A phenylalanine sits in a loop of this bacterial target, a co-chaperone DjlA N-terminal domain-containing protein, and the starting antibody Fv reached for it with both chains. Nothing was measured in a lab: every structure and outcome here was computed.

Target: MNDFVTNWTKDELKAYIMIFCSHADFNESKAEKAYIKSKIKDLDLQQIHREFDKDNDYQSIQKIRSSLSSLNYNPEELETLITEIKELFMVDGHIDTLEHNLLLGLKHILKDP

Starting design: VH: QVQLQESGPGLVKPSETLSLTCTVSGFSHSGFVLHWVRQAPGKGLEWLGVIRVFGLKLYNTPFTSRLTISVDTSKNQFSLKLSSVTAADTAVYYCARQDGKAIEHWGQGTLVTVSS VL: EIVLTQSPDFQSVTPKEKVTITCRASQSVDNRLHWYQQKPDQSPKLLIKHASTLLSGIPSRFSGSGSGTDFTLTINSLEAEDAATYYCQQLYNRPLTFGQGTKLEIK

Predicted structure:
Amino acid sequence: MNDFVTNWTKDELKAYIMIFCSHADFNESKAEKAYIKSKIKDLDLQQIHREFDKDNDYQSIQKIRSSLSSLNYNPEELETLITEIKELFMVDGHIDTLEHNLLLGLKHILKDP
Amino acid sequence: QVQLQESGPGLVKPSETLSLTCTVSGFSHSGFVLHWVRQAPGKGLEWLGVIRVFGLKLYNTPFTSRLTISVDTSKNQFSLKLSSVTAADTAVYYCARQDGKAIEHWGQGTLVTVSS
Amino acid sequence: EIVLTQSPDFQSVTPKEKVTITCRASQSVDNRLHWYQQKPDQSPKLLIKHASTLLSGIPSRFSGSGSGTDFTLTINSLEAEDAATYYCQQLYNRPLTFGQGTKLEIK
């Protein structure tokens, strides 16, 4: 996993996951961008977004897994993260099938990194 | 080196199902972002759909009722099925891999002719 | 659906001259605009990604510029091997779309 060691803080990992989720349908909506900014203060989101823009899905998942392994989330923190991902998907009204399937895949990774 | 190779029958009868397989070699990971694109003879490029991590699929709107894209990660195979074909589906079919946010690697393509 | 309109559709060009091809998007695609070259009987080849980033192995006579809705591919000193059809493509929003193509021929 040397190519996927990120050294992210928990806030940086959350930002990356949210950017990844907001691109489930290729683009990030204005509402999704605003939600991410509201949840992650004092962070250079453009730097995280630039890293995301270089990554394919495999690289993204490996970076997320590596960061989860090193950051020691407790169950309450994981449920908070999952709740915030659901809120991100809901900013435009309701969660669609694509977003629901992405959430299921991410829950699997979050519970067994 | 990443290599993609399309394969399948060159001729399909109208109303039947066109079925293609793309084999990815040289580098094998689940979670590739893989596209199908086609080109009718003498015409431009038309995006069909993509498969992403967790089996997420996006289809071009005219194809949503006829197109199925799937992946078998154990065989590094990426598949397309297009049902109820007509002569308008005659084209060269390409599989392609997206790296980052650009489609960088293309197969050589395979011609499928829909004819009686 | 984001429509990409290329100009010109066709151009016959003298070697060593400068060629400019434009691509206009019906709405902003930020920098998610890519340029492909396709020679007869070949698959498309990525030349430029993200409007202006030249791929490794592509000759430096190729360049790209623009953002938002107006994009340009430039070939600064055309060579005979550059005879091909050129496509712009957006990877900003579904469905992904290509321009109609610009065919370059050598005089």

Numbering is sequential along each chain. Besides that phenylalanine, Phe26, the target offered a polar stretch around Asp53 and Asp57 and a hydrophobic patch including Ile61, Leu102 and Leu106. Each round mutated the parent sequence, meaning the best design so far, and was compared with it.

Round 1 changed heavy-chain leucine 56 to histidine and light-chain tyrosine 92 to aspartate. The leucine had rested on target Leu98, Asn101 and Leu102, the tyrosine on Asn27. The variant ranked far worse and could not be placed reliably. A polar ring among leucines may have been part of the cost.

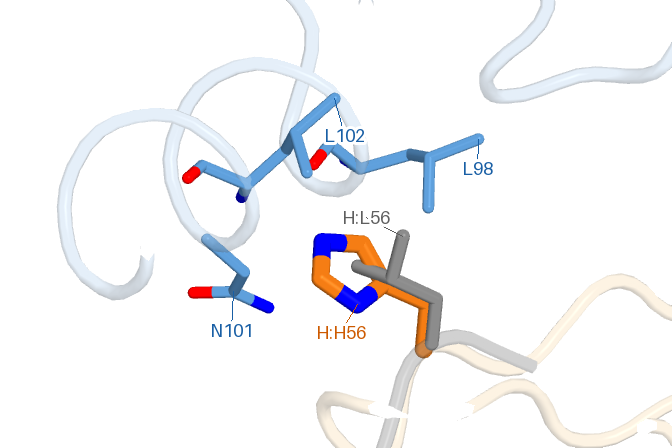
Heavy-chain leucine 56 (gray) to histidine (orange), with target Leu98, Asn101 and Leu102 in blue. Each close-up shows one of several predicted models, with close polar atoms joined by dashes; a bond that most other predictions lack is treated as absent in the text.

Round 2 took heavy-chain arginine 52 and lysine 57 to glycine, and light-chain tyrosine 92 to arginine. Arg52 had formed a salt bridge with target Asp57 and hydrogen bonds to the backbone of His23 and Ala24, while the lysine only grazed Leu98. This ranked far worse, with no dependable pose. Glycine cannot replace those side-chain bonds and may also have loosened the loop.

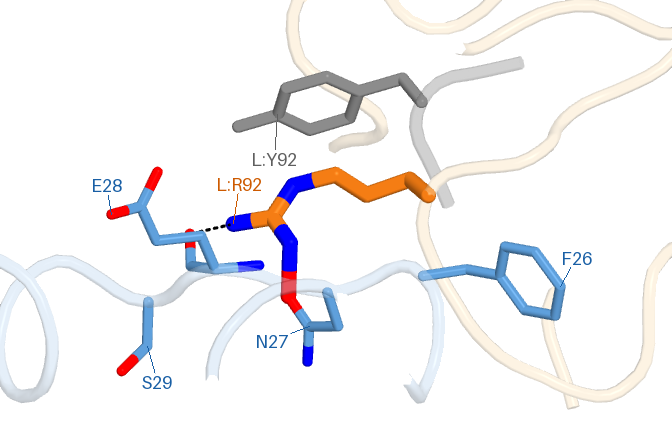
Light-chain tyrosine 92 to arginine, near target Phe26, Asn27 and Glu28.

In round 3, light-chain leucine 91, which lay against target Phe26, went to arginine, and asparagine 93, at the fringe of the same target loop, to serine. The pair ranked better and became the parent sequence. Arg91 still met Phe26 and Ser93 stayed peripheral, so these contacts did not explain the gain.

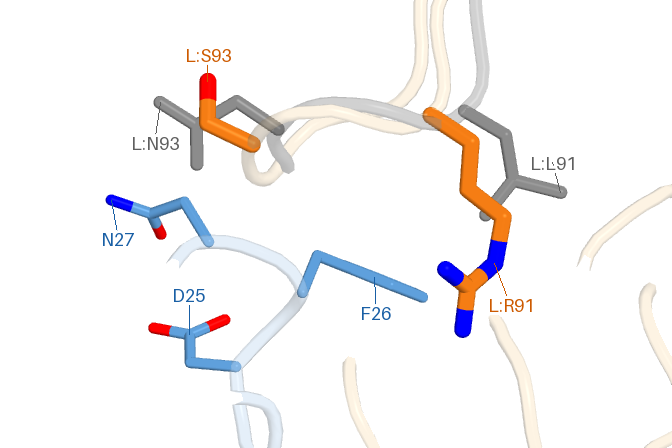
Light-chain leucine 91 to arginine and asparagine 93 to serine, with target Asp25, Phe26 and Asn27.

Round 4 mutated heavy-chain phenylalanine 32 to tyrosine, light-chain arginine 32 to tyrosine and light-chain arginine 94 to threonine. The phenylalanine had no steady partner, Arg32 hydrogen-bonded to target His23, and Arg94 paired with Asp25 while touching Phe26. The ranking was about level, so the parent sequence stayed. The heavy-chain tyrosine reached target Tyr58 and the light-chain one bonded to Asp53, gains perhaps offset by losses such as the Asp25 salt bridge.

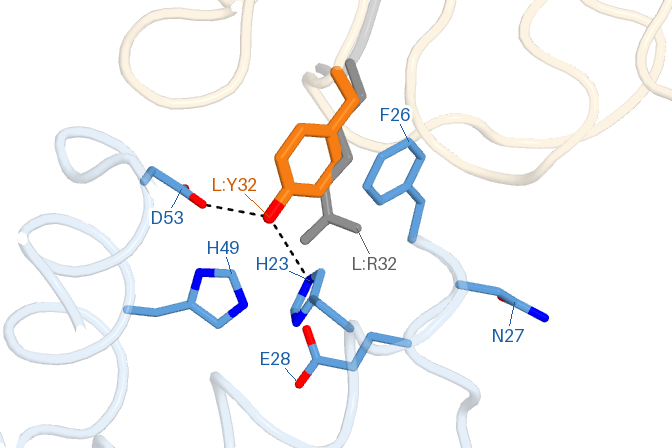
Light-chain arginine 32 to tyrosine, with target His23 and Asp53.

Round 5 changed heavy-chain histidine 29 to glutamine, valine 53 to alanine and lysine 101 to arginine. His29 had touched target Tyr58, Val53 had held Asp57 through packing and a backbone hydrogen bond, and Lys101 had bonded to the backbone of Phe52 and Asp55. The result ranked far worse. Its placement was too uncertain to suggest which mutation was responsible.

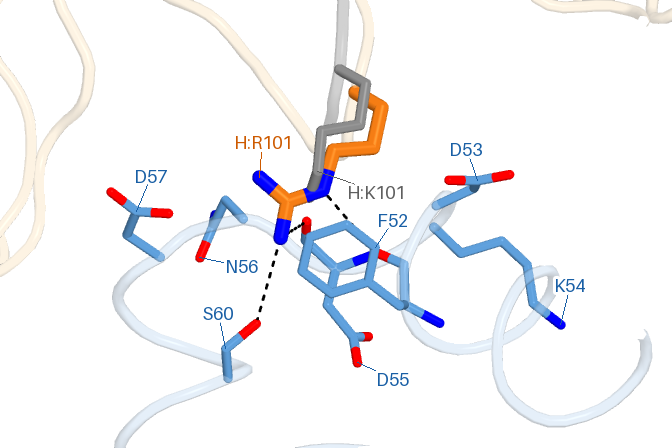
Heavy-chain lysine 101 to arginine, with target Phe52, Asp53 and Asp55.

Round 6 brought back both tyrosines at position 32 and added heavy-chain valine 33 to serine, where the valine had leaned on target Asp57. It ranked better, and all three mutations were carried forward. The tyrosines again found target Tyr58 and Asp53, and Ser33 hydrogen-bonded to Asp57. A hydroxyl probably suited that carboxylate better than a methyl group did, although this variant also differed from round 4 in keeping light-chain Arg94.

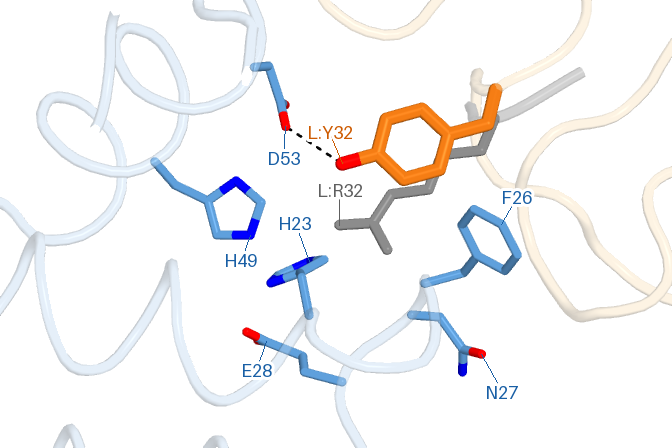
Light-chain arginine 32 to tyrosine, among target His23, His49 and Asp53.

Round 7 switched heavy-chain serine 33 to methionine, phenylalanine 54 to leucine and leucine 58 to threonine. Ser33 had bonded to target Asp57; Phe54 had spanned Ile61, Leu102, Gly105, Leu106 and Ile109; Leu58 had covered Asp25, Phe26 and Leu98. This combination ranked far worse. The serine's bond vanished, Leu54 reached only Gly105 and Thr58 merely brushed Leu98, suggesting both polar and hydrophobic losses.

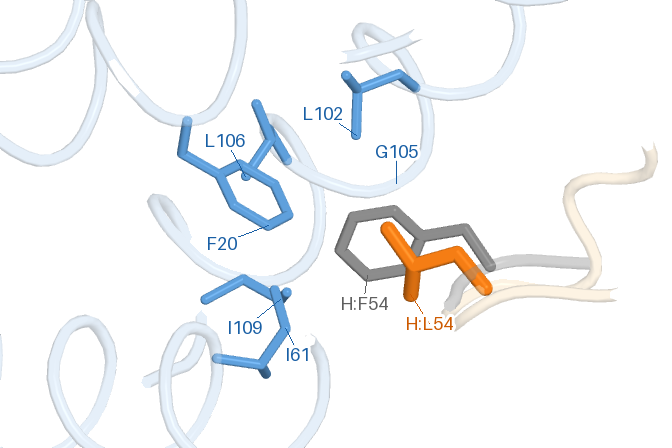
Heavy-chain phenylalanine 54 to leucine, with target Ile61, Gly105 and Ile109.

Round 8 paired heavy-chain arginine 52 to leucine with light-chain arginine 94 to asparagine. These arginines had formed salt bridges with target Asp57 and Asp25, respectively. The design ranked far worse. Asn94 still touched Phe26, but Leu52 hardly met the target, and the loss of both bridges and Arg52's hydrogen bonds was the likely cause.

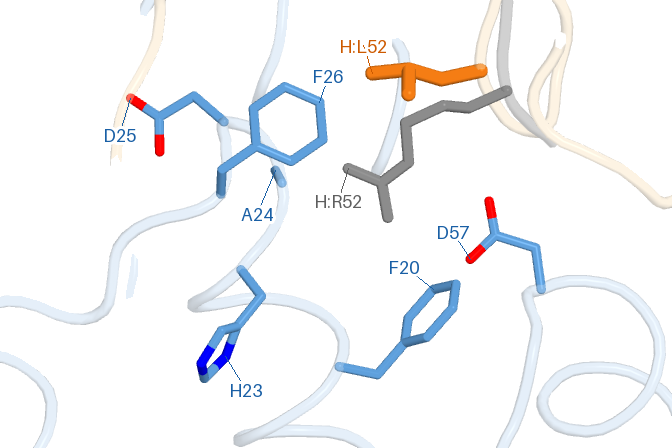
Heavy-chain arginine 52 to leucine, with target His23, Ala24 and Asp57.

In round 9, heavy-chain arginine 52 went to serine, heavy-chain glutamine 98 to asparagine and light-chain tyrosine 92 to asparagine. They had, in turn, gripped target Asp57, skimmed Asn56 and contacted Asn27. It too ranked far worse. Asn98 picked up target Phe26 and Asn92 shifted to Glu28, which apparently could not make up for the arginine's missing bonds.

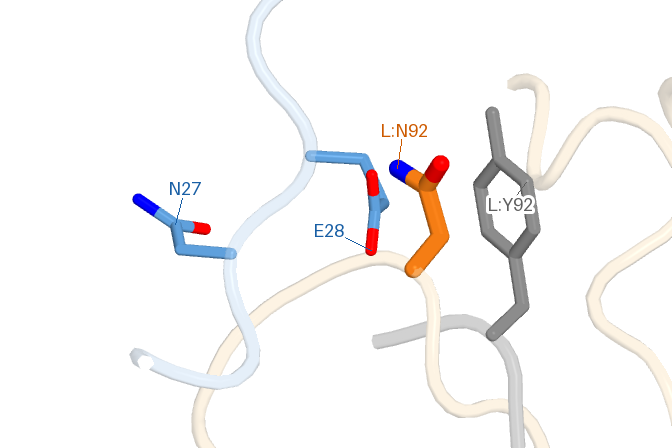
Light-chain tyrosine 92 to asparagine, beside target Asn27 and Glu28.

Round 10 tried heavy-chain valine 53 to asparagine and light-chain tyrosine 32 to histidine, at positions that had met target Asp57 and Asp53, respectively. The mutant ranked far worse, and no trustworthy arrangement emerged. Either aspartate contact could have been disturbed.

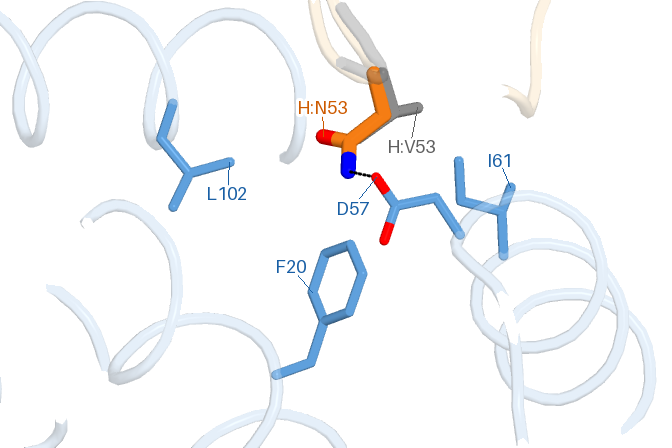
Heavy-chain valine 53 to asparagine, with target Asp57 and Ile61.

Round 11 combined heavy-chain valine 53 to arginine and lysine 101 to phenylalanine with light-chain leucine 96 to tryptophan. Their target partners had included Asp57, Phe52 and Phe26, in that order. This ranked far worse and left the pose unresolved. Three bulkier side chains may have crowded the interface.

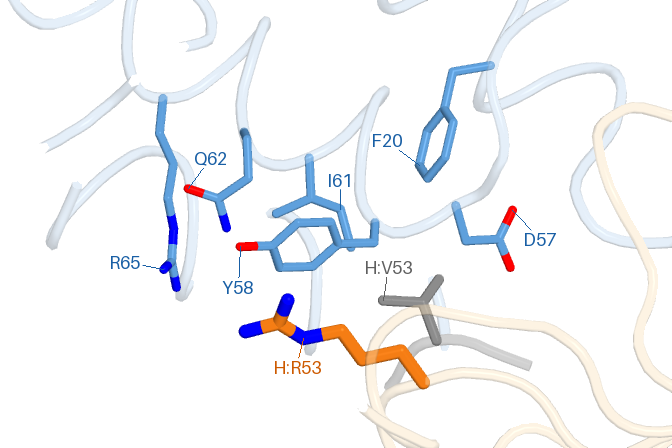
Heavy-chain valine 53 to arginine, with target Asp57, Tyr58 and Ile61.

Round 12 changed heavy-chain valine 53 to glutamate beside target Asp57, light-chain arginine 91 to tryptophan beside Phe26, and light-chain tyrosine 92 to asparagine beside Asn27. The ranking was far worse. Glu53 kept the backbone bond and Trp91 kept Phe26, while Asn92 made only faint contact. Placing a negative charge next to Asp57 was one plausible penalty.

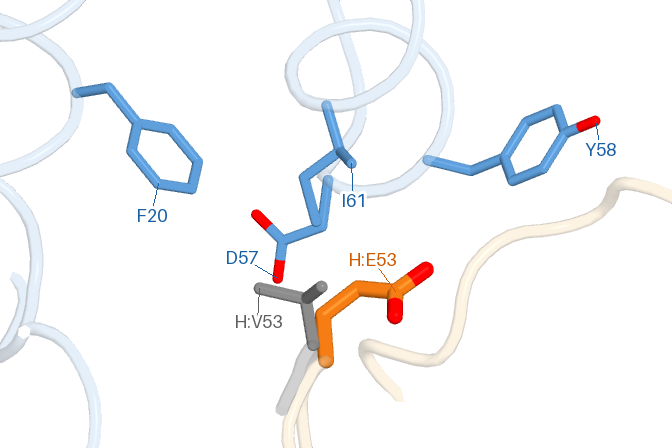
Heavy-chain valine 53 to glutamate, near target Asp57 and Ile61.

Round 13 took heavy-chain serine 33 to threonine, phenylalanine 54 to tyrosine and aspartate 99 to leucine. Ser33 and Asp99 had hydrogen-bonded to target Asp57 and Asn56, and Phe54 had covered the hydrophobic patch. Together they ranked far worse. Thr33 kept its bond, but Leu99 made none and Tyr54 retained only Ile61 and Ile109, perhaps because its hydroxyl fitted poorly on that greasy surface.

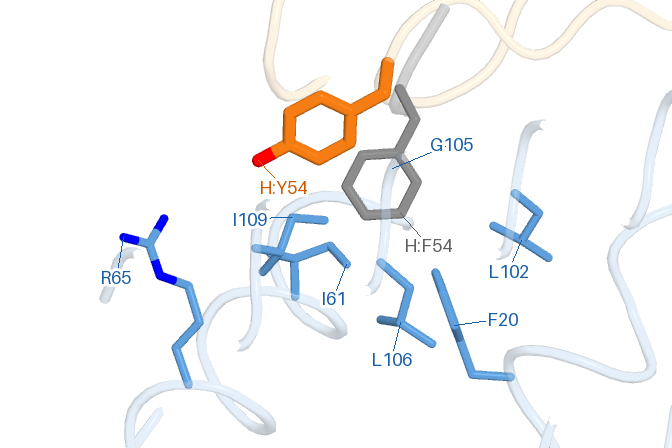
Heavy-chain phenylalanine 54 to tyrosine, with target Ile61, Leu102, Leu106 and Ile109.

Round 14 mutated heavy-chain glycine 100 to asparagine, heavy-chain lysine 101 to phenylalanine and light-chain tyrosine 92 to serine. The glycine had skirted target residues 53 to 56, the lysine had bonded to the nearby backbone, and the tyrosine had met Asn27. The variant ranked far worse. Asn100 touched target Lys54 and Phe101 lay against His23 and Phe52, probably a poor trade for the hydrogen bonds lost at heavy-chain positions 53, 99 and 101.

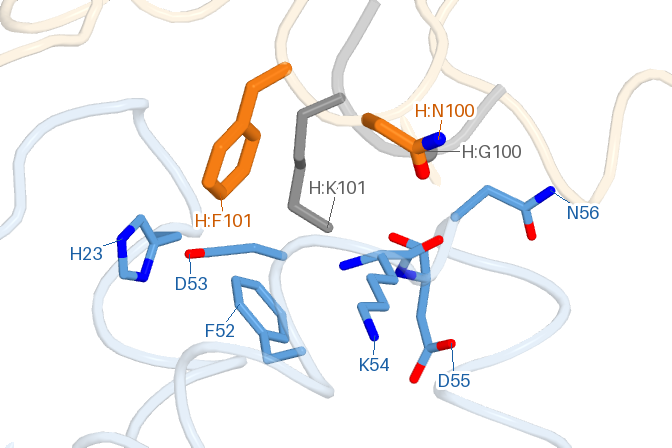
Heavy-chain lysine 101 to phenylalanine and glycine 100 to asparagine, with target His23, Phe52 and Lys54.

In round 15, heavy-chain glycine 100 went to histidine, light-chain tyrosine 32 to lysine and light-chain leucine 96 to valine. The glycine's contacts had been faint, while the tyrosine had engaged target Asp53 and the leucine Phe26. This ranked worse. His100 stayed marginal and Val96 kept Phe26, but Lys32 formed no salt bridge with Asp53, so losing the tyrosine's hydrogen bond may have mattered.

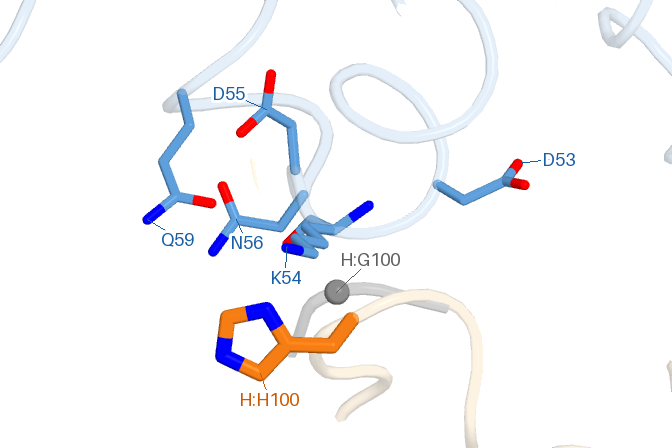
Heavy-chain glycine 100 to histidine, with target Asp53, Lys54 and Asn56.

Round 16 changed heavy-chain phenylalanine 54 to tryptophan and leucine 56 to tyrosine, both on the hydrophobic patch, plus glycine 100 to asparagine by the polar stretch. It ranked far worse, without a convincing complex. The larger rings may simply not have fitted against the helices.

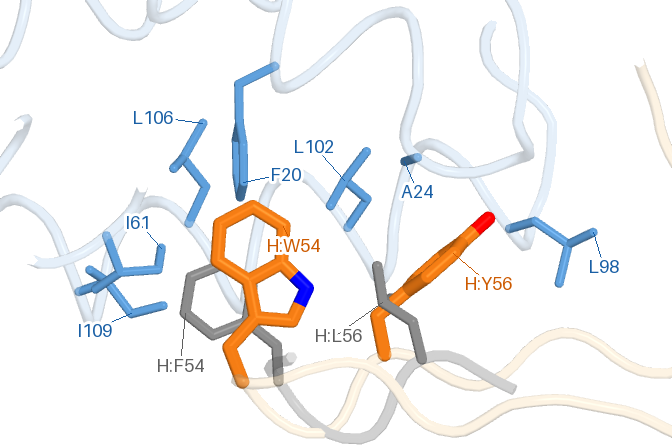
Heavy-chain phenylalanine 54 to tryptophan and leucine 56 to tyrosine, with target Ile61, Leu98 and Leu102.

Round 17 took heavy-chain glutamine 98 to methionine, light-chain tyrosine 92 to serine and light-chain arginine 94 to threonine. The glutamine had grazed target Asn56, the tyrosine had held Asn27, and the arginine had engaged Asp25 and Phe26. The trio ranked better and was kept. All three new residues made only glancing contact, leaving the gain without a direct explanation. Elsewhere, heavy-chain Gly31 gained a backbone hydrogen bond with target Tyr58, Tyr32 reached Asn56 and Val50 met Phe26, though each of these had also appeared in variants that ranked far worse.

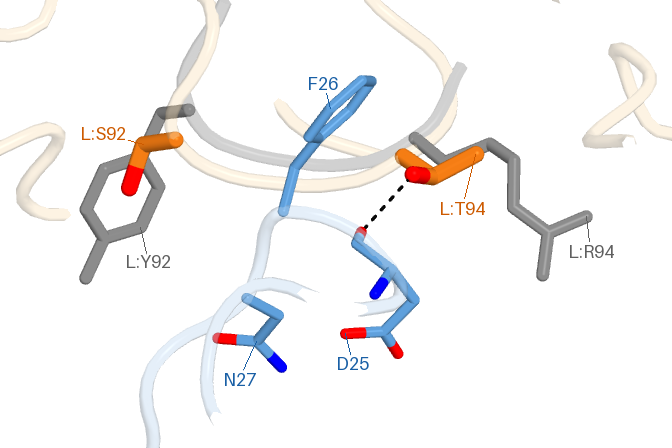
Light-chain arginine 94 to threonine and tyrosine 92 to serine, with target Asp25, Phe26 and Asn27.

That design was the best overall, with a confidently predicted interface, and it ranked far better than the start. It carried heavy-chain Tyr32, Ser33 and Met98, and light-chain Tyr32, Arg91, Ser92, Ser93 and Thr94.

Final design: VH: QVQLQESGPGLVKPSETLSLTCTVSGFSHSGYSLHWVRQAPGKGLEWLGVIRVFGLKLYNTPFTSRLTISVDTSKNQFSLKLSSVTAADTAVYYCARMDGKAIEHWGQGTLVTVSS VL: EIVLTQSPDFQSVTPKEKVTITCRASQSVDNYLHWYQQKPDQSPKLLIKHASTLLSGIPSRFSGSGSGTDFTLTINSLEAEDAATYYCQQRSSTPLTFGQGTKLEIK

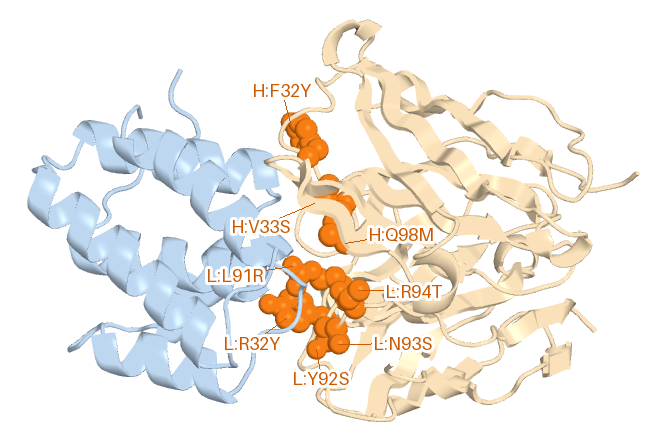
The final complex, with the target pale blue, the binder pale orange and side chains that differ from the start as orange spheres.

The predictions favored a binder that surrounded target Asp57 with a positive charge from heavy-chain Arg52, a small hydroxyl from Ser33 and the backbone of a compact Val53. They favored heavy-chain Phe54, Leu56 and Leu58 across the hydrophobic helices, and hydrogen bonds from heavy-chain Asp99 and Lys101 along the polar stretch. Tyrosines at heavy-chain and light-chain position 32 suited target Tyr58 and Asp53. Target Phe26 stayed enclosed by heavy-chain Val50, Arg52 and Leu58 and light-chain Arg91 and Leu96, while light-chain positions 92 to 94 could be small and polar.

Because mutations always came in groups, these preferences remain inferences. Still, every variant that replaced heavy-chain Arg52, Val53, Phe54, Leu56 or Lys101 ranked far worse. The predictions argued against stripping out those hydrogen-bond donors, putting an acid beside target Asp57, or changing the size or polarity of the side chains on the hydrophobic patch.